User: The target is an SCP2 domain-containing protein from Bacteroidota.

Target sequence: MAVDDLRNELAVKIKEIPPIEKKLKFQIDGEIMLIDGSGSENVMSAMDEEADCTITMSEDTYLKLQNKQIKPMIATLTGKLKVKGDLALARKLKELM

Starting minibinder: SPDTKVTSEELQKIYKTLAKQHPDALKAVLFAAQAADDQDALALLTAFFKEMEKDVGGNVRRLTNFFKAFLQ

Folding the sequences together gives this model.
């Protein structure tokens, strides 16, 4: 499923970068992927705790973003992609994809 | 920085207001922005919302900064 692909991609990517110093949470149709970079390394978990940036979308929206069927700016403007907090965190991970 | 701390709810309020007041113009700019490359899409949306700032209130700078975070 698309959420499994994202989880696998993030698991690889977070090992390739320095600790992000903060917490980044993805919520896709209720599935939680928390990246905790507040320690000496980035750690991924399914913990549903408060994060410095939370990104929320449906699996369908994720697939459309992945396939470039909708731009992130337009998905966010129309409410299909929800962002709360420090967006610079999400951009750091995007730059490595 | 304050420019990187935004919520999509602020953007959605502007979108909902424009959808009520200027539905055809909003549809046209979204269609054009989806078809353009990312830099042109940012320019189109930024210019459109700046033109509409008098109608929707003063949050256009936060909108622009939010979009820049996605593209830079």
């Amino acid at each position: 499923m698309a959420v499994d692909d994202l989880r696998n991609e993030l698991a690889v990517k977070i090992k390739e970068i320095p600790p992000i110093e903060k917490k980044l949470k993805f919520q896709i149709d209720g599935e939680i992927m928390l990246i905790d970079g507040s320690g000496s390394e980035n750690v991924m978990s399914a913990m549903d705790e408060e994060a410095d940036c939370t990104i929320t979308m449906s699996e369908d929206t994720y697939l459309k973003l992945q396939n470039k069927q909708i731009k992130p700016m337009i998905a966010t403007l129309t409410g299909k992609l929800k962002v709360k907090g420090d967006l610079a965190l999400a951009r750091k991970l995007k730059e490595l994809m | 920085s304050p420019d990187t701390k935004v919520t999509s709810e602020e953007l959605q309020k502007i979108y909902k207001t424009l959808a009520k007041q200027h539905p055809d113009a909003l549809k046209a700019v979204l269609f054009a922005a989806q078809a353009a490359d990312d830099q042109d899409a940012l320019a189109l949306l930024t210019a459109f919302f700046k033109e509409m700032e008098k109608d929707v209130g003063g949050n256009v700078r936060r909108l622009t900064n939010f979009f820049k975070a996605f593209l830079q």

All structures and binding changes here come from computed predictions, not measurements.

Would arginine in place of the binder's Gln12, with aspartate in place of Gln72, tighten or loosen its grip?

Model: Neither, the predictions suggest. In helix 1, Gln12 rests against target Gly79, while arginine finds no steady partner. At the binder's tail, aspartate sits more snugly against target Arg91. The starting design remains the reference, the best so far, on which each candidate is built.

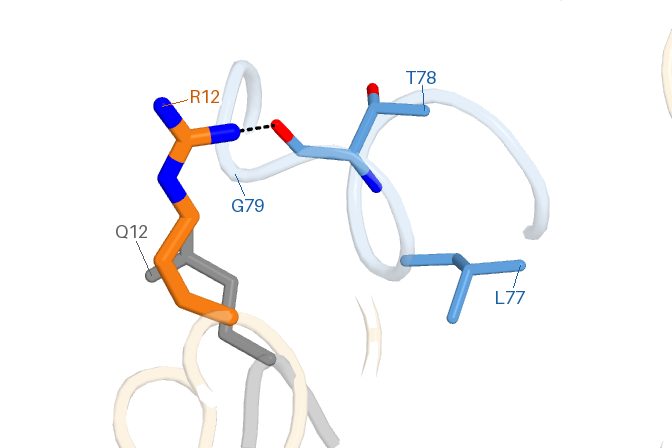
Arginine in place of Gln12, with the old side chain gray, the new one orange, and target Leu77, Thr78 and Gly79 blue. The close-ups each come from a single predicted structure, whose polar contacts are dashed; the text counts only contacts that most of the models share.

User: Classify the effect on binding of valine in place of Thr4 and methionine in place of Phe66: increased, decreased or unchanged.

Model: About unchanged, as modelled. Position 4, in the opening loop, loses a backbone hydrogen bond with target Leu87. In helix 4, methionine only grazes target Thr76 and Leu87, where the ring packs. New contacts from binder Leu11 and Phe70 may compensate. Neither mutation is kept.

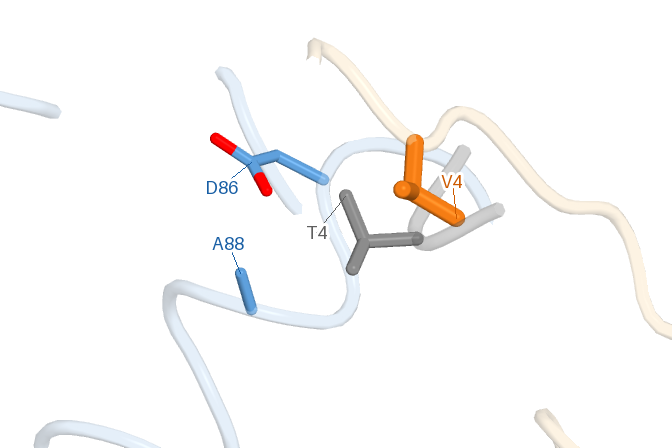
Valine in place of Thr4, with target Asp86 and Ala88.

User: Is proline in place of Lys5 a downgrade from the reference?

Model: No, a large predicted upgrade. Lysine in the opening loop only brushes target Gly85 and Asp86, whereas proline settles against target Leu87. Its nonpolar ring suits leucine and may stiffen the loop. Binder Gln12 also gains hydrogen bonds to the backbone of target Thr76 and Leu77, and binder Leu30 reaches Leu77 too. This candidate becomes the reference.

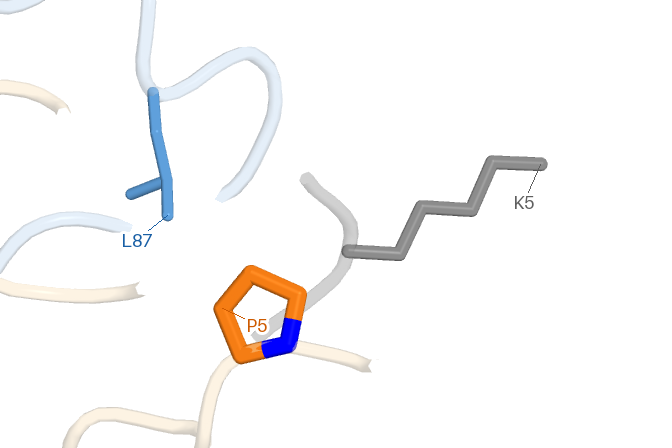
Proline in place of Lys5 beside target Leu87, with the old binder laid onto the new pose.

User: Does phenylalanine in place of Leu11, with proline in place of Phe67, weaken or strengthen the grip?

Model: It weakens the predicted grip greatly, so the reference stands. Position 11 in helix 1 still meets target Thr76 and Leu77, but position 67 loses Leu77 and keeps only target Met73. Both of binder Gln12's hydrogen bonds give way to one with target Gly79. Proline probably distorts helix 4, though neither mutation is tested alone.

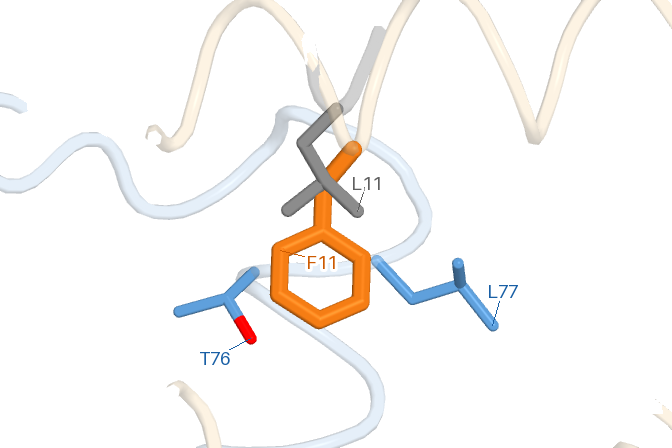
Phenylalanine in place of Leu11, with target Thr76 and Leu77.

User: Briefly describe the binding consequence of leucine in place of Gln12 and lysine in place of Ala36.

Model: A steep predicted decline. Leucine touches target Gly79 but lacks the amide that bonds to the backbone of target Thr76 and Leu77. Loop position 36 loses its backbone hydrogen bond to target Lys71, perhaps because the two lysines repel. Either loss could matter, and both mutations are dropped.

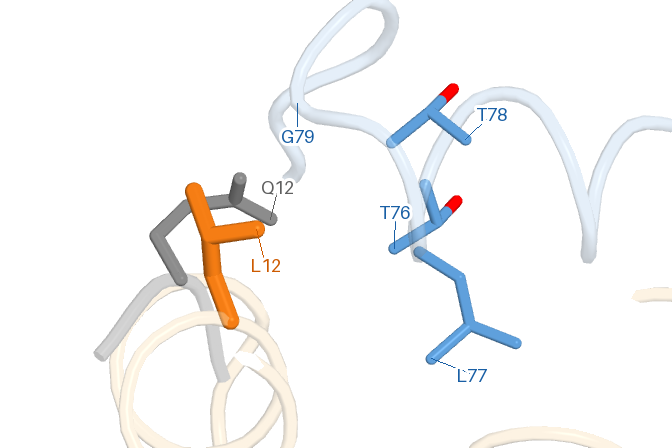
Leucine in place of Gln12, with target Thr76 through Gly79.

User: Would glutamate in place of Leu30, with leucine in place of Asp37, tighten or loosen the grip?

Model: Loosen it sharply, in the model. Leu30 in helix 2 covers target Ile74, Leu77 and Thr78, while glutamate only skims Ile74. Loop position 37 hardly reaches target Lys71 with either side chain. The reference stays.

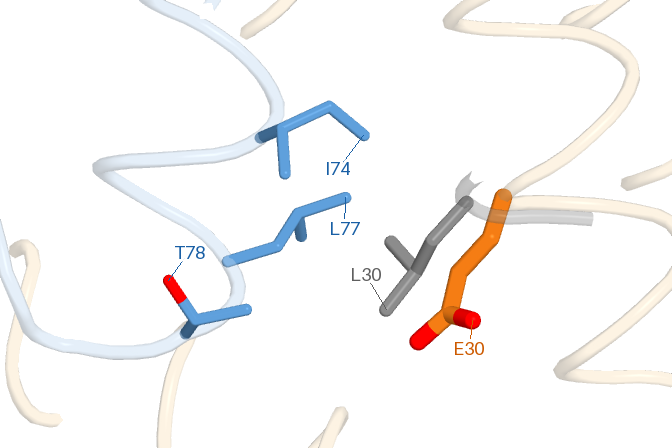
Glutamate in place of Leu30, with target Ile74, Leu77 and Thr78.

User: Classify binding with glutamate in place of Leu30 alone: increased, decreased or unchanged.

Model: Decreased in the prediction, though less severely than with the pair. Glutamate holds none of leucine's contacts, probably because a charged group is costly to bury against this largely nonpolar patch. It is not kept.

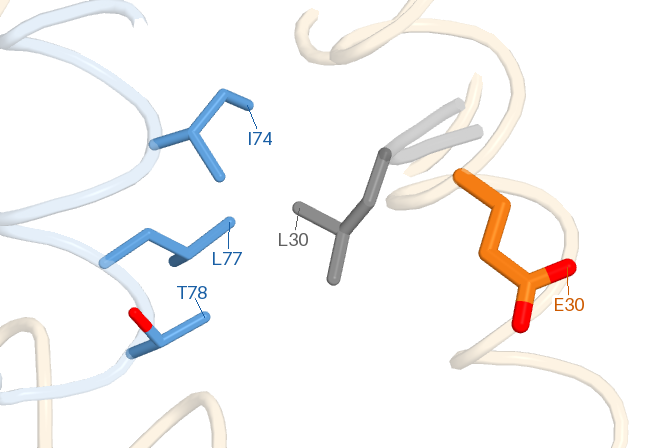
Glutamate alone in place of Leu30, with target Ile74, Leu77 and Thr78.

User: Should arginine in place of Gln21, with alanine in place of Leu71, count as a downgrade?

Model: No, a predicted upgrade, and both carry forward. Position 21 in helix 1 has no lasting target contact either way. In the tail, alanine gives up most of leucine's contact with target Met73, and binder Phe70 now packs there. The smaller side chain may make room for that ring, but the credit cannot be divided between the mutations.

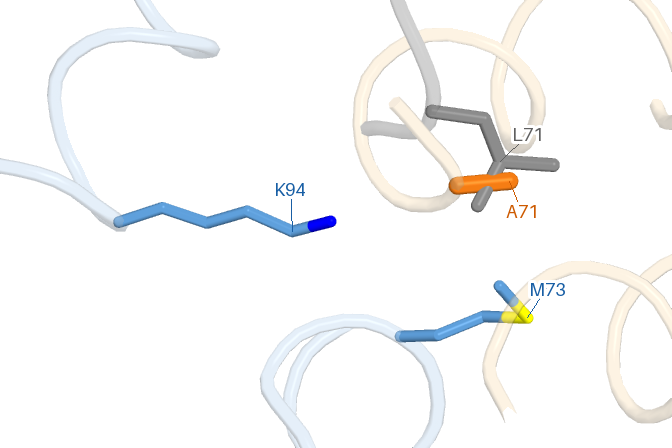
Alanine in place of Leu71, with target Met73 and Lys94.

User: Does lysine in place of Phe67, with tryptophan in place of Phe70, weaken or strengthen the grip?

Model: It is expected to weaken it greatly. Phe67 in helix 4 spans target Met73, Thr76 and Leu77, while lysine scarcely reaches Met73. Tryptophan keeps target Pro72 and Met73 but trades Thr76 for Leu81 and Val83. Charge on a nonpolar face, extra bulk or both may be responsible. Neither is kept.

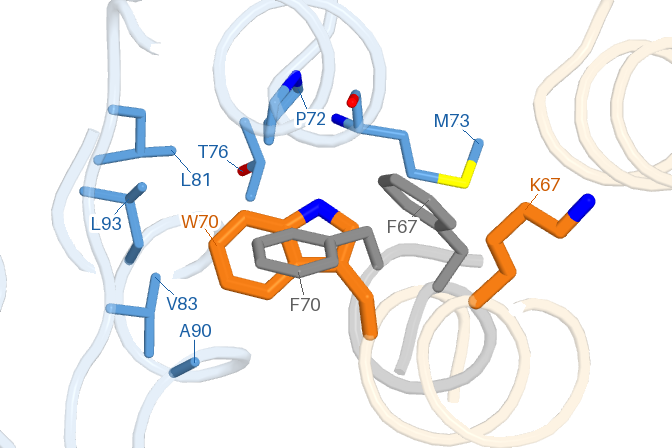
Tryptophan in place of Phe70 and lysine in place of Phe67, with target residues including Pro72, Met73 and Thr76.

User: Sum up the binding consequence of alanine in place of Lys13 and valine in place of Ala19.

Model: Essentially none is predicted. Neither helix 1 position steadily engages the target before or after, and the reference stands.

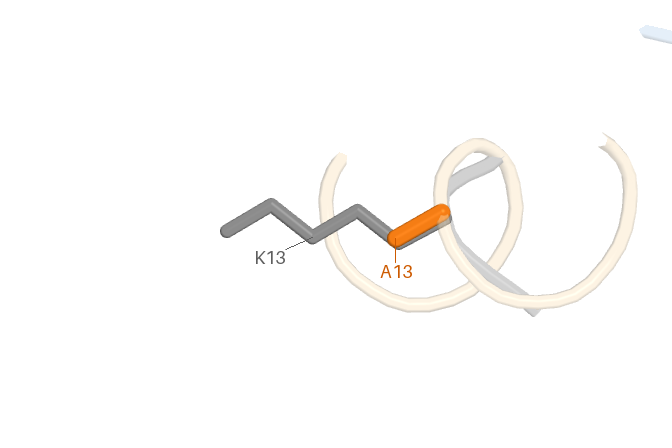
Alanine in place of Lys13, with no target residue close enough to draw.

User: Would arginine in place of Phe49, with valine in place of Phe66, tighten or loosen the grip?

Model: Loosen it greatly, by prediction. In the reference, Phe49 in helix 3 lies against target Leu77, and Phe66 against target Thr76 and Leu87. The candidate cannot be placed reliably on the target, so its contacts are unknown, and lost aromatic packing is only a plausible explanation. It is set aside.

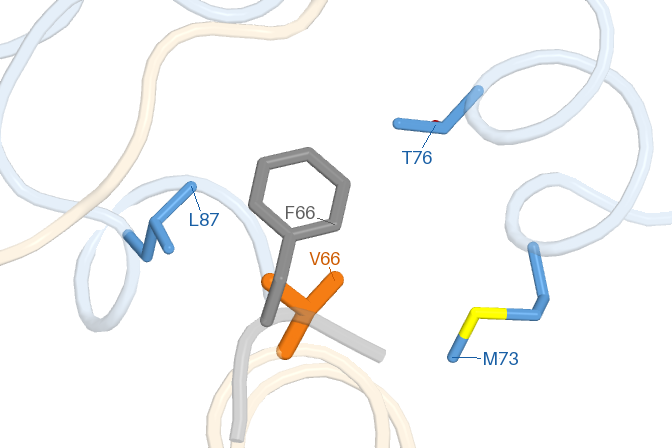
Valine in place of Phe66, with target Met73, Thr76 and Leu87.

User: Classify binding with aspartate in place of Phe31: increased, decreased or unchanged.

Model: About unchanged, as computed. Unlike its helix 2 neighbor Leu30, position 31 makes no steady target contact with either residue, which may be why it tolerates a charge. The reference stays.

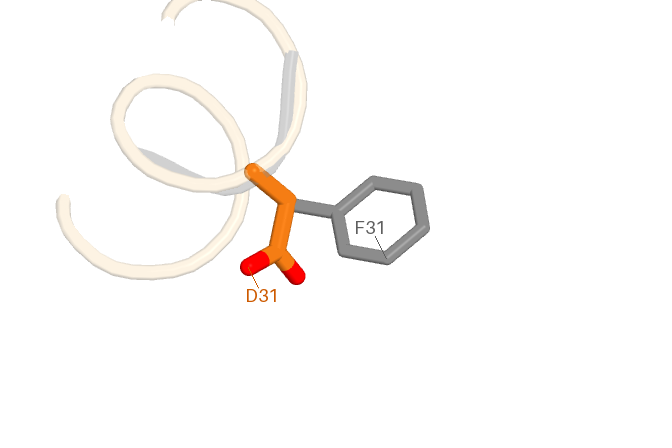
Aspartate in place of Phe31, with no target residue near enough to show.

User: Is glutamate in place of Leu30 a downgrade from the current reference?

Model: Yes, a predicted downgrade here too, and it is dropped. The packing from position 30 on target Ile74, Leu77 and Thr78 vanishes. Binder Val29 and Ala33 take up part of that patch, apparently not enough, while binder Gln34 and Ala36 lose hydrogen bonds to target Lys71.

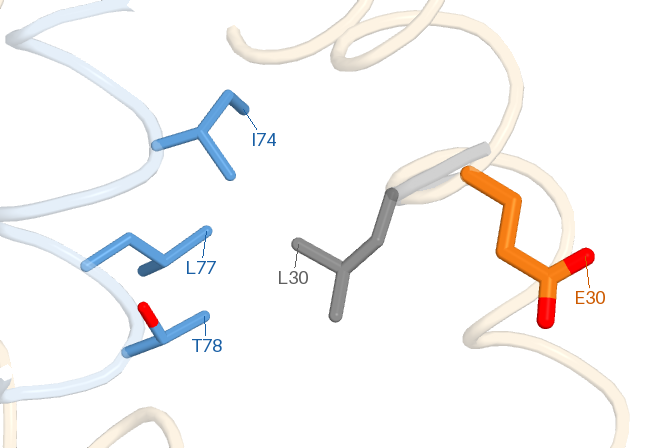
Glutamate in place of Leu30, shown with target Ile74, Leu77 and Thr78.

User: Does lysine in place of Ala28, with isoleucine in place of Leu30, weaken or strengthen the grip?

Model: It strengthens the modelled grip, making this the reference. Position 28 in helix 2 has no steady target partner either way. Isoleucine keeps position 30 nonpolar but retains only target Leu77. Elsewhere, binder Ser8 gains target Lys82 and binder Phe70 gains target Ala90, while binder Leu11 loses target Thr76. These mixed changes do not clearly explain the gain or single out either mutation.

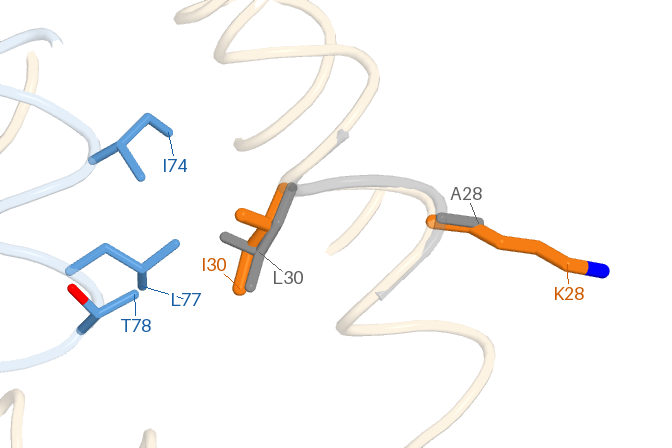
Isoleucine in place of Leu30 and lysine in place of Ala28, with target Ile74, Leu77 and Thr78.

User: Briefly, what is the binding consequence of leucine in place of Asp37?

Model: Practically none, in the prediction. Either side chain only grazes target Lys71, so this loop aspartate seems to contribute little here. The mutation is not carried forward.

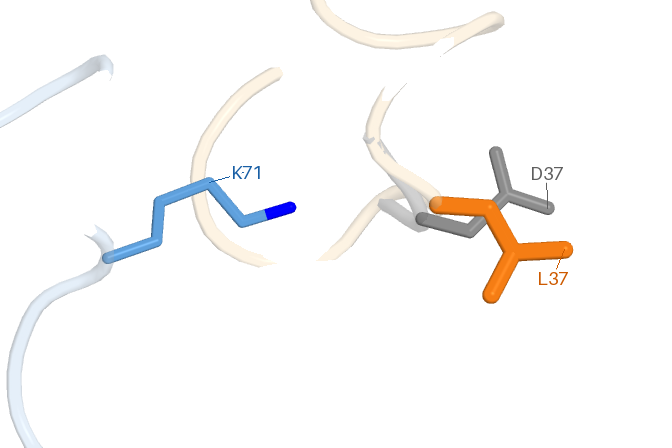
Leucine in place of Asp37, with target Lys71.

User: Would leucine in place of Gln34, with methionine in place of Phe70, tighten or loosen the grip?

Model: Loosen it sharply, as modelled. Gln34 in helix 2 rests on target Ile70 and hydrogen-bonds to the backbone of target Lys71. Leucine shifts to target Ile74 and bonds to Lys71 only through its own backbone. Methionine merely skims the site around target Pro72, Thr76 and Val83 that Phe70 occupies. Binder Asp38 also loses its salt bridge to target Lys71. Both mutations may contribute, and neither is kept.

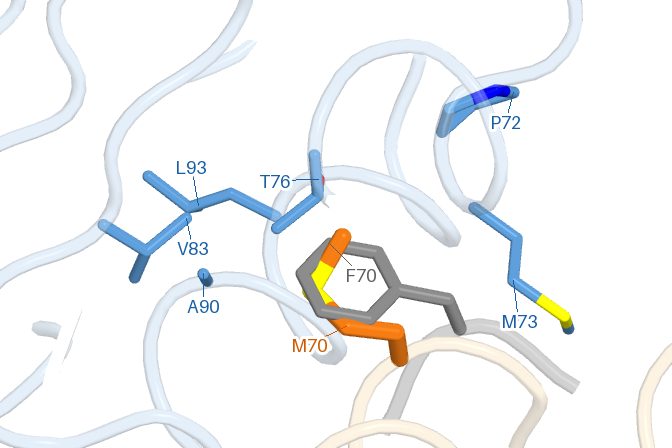
Methionine in place of Phe70, with target residues including Pro72, Thr76 and Val83.

User: Classify binding with phenylalanine in place of Gln34 and alanine in place of Gln72: increased, decreased or unchanged.

Model: Decreased, by prediction, so the reference holds. At the tail, alanine preserves the packing on target Arg91 and the backbone bond to target Lys94. Phenylalanine lies against target Gln69 and Ile70 but cannot supply glutamine's side-chain hydrogen bond, and binder Asp38 again loses its bridge to target Lys71. That points toward position 34 without isolating it.

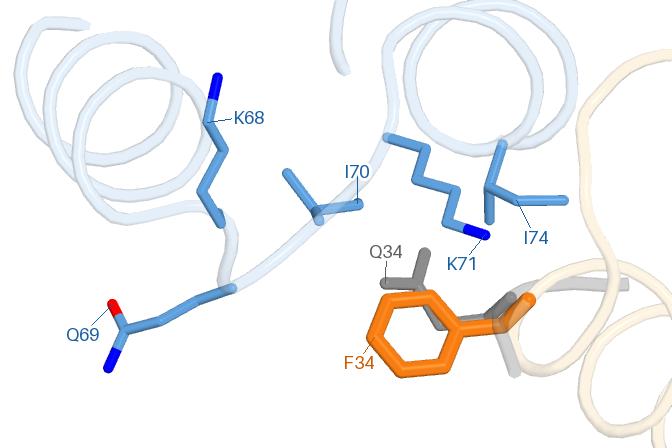
Phenylalanine in place of Gln34, with target residues including Gln69, Ile70 and Lys71.

User: Which design is best overall, and what does this target want from a binder?

Model: The best carries Pro5, Arg21, Lys28, Ile30 and Ala71, and is predicted to bind far better than the start.

Final sequence: SPDTPVTSEELQKIYKTLAKRHPDALKKVIFAAQAADDQDALALLTAFFKEMEKDVGGNVRRLTNFFKAFAQ

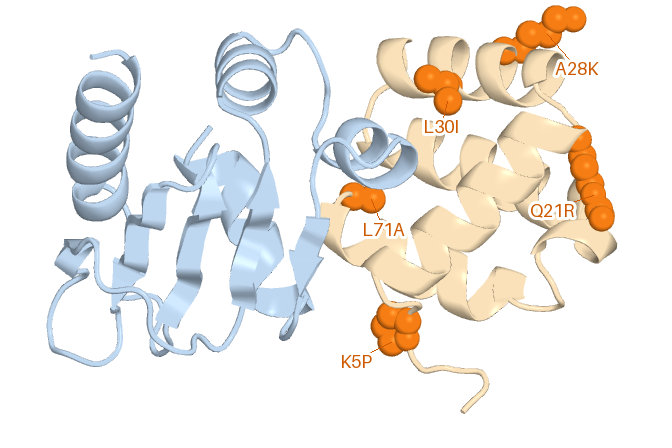
The final complex, with the target pale blue, the binder pale orange and side chains that differ from the start as orange spheres.

The predictions favor nonpolar cover for target Met73, Thr76 and Leu77, supplied by binder Leu11, Tyr15, Ile30, Ala41, Leu45, Phe67 and Phe70. They also favor proline at binder position 5 against target Leu87, the only mutation to bring a gain by itself. Position 30 suits a branched hydrophobic residue, and 67 and 70 appear to suit phenylalanine, although those two are changed only in paired mutations.

Around that patch, the favored designs keep polar partners: binder Gln12 and Gln34 bond to the target's backbone, while binder Asp38 and the backbone of Ala36 engage target Lys71. Binder positions 13, 19, 31 and 37 tolerate change with little predicted effect in the candidates that leave the interface residues alone.

The predictions argue most directly against glutamate at binder position 30. With less certainty, they also disfavor proline or lysine at 67, lysine at 36, hydrophobic replacements for Gln12 or Gln34, and removing the rings at 49 and 66 together.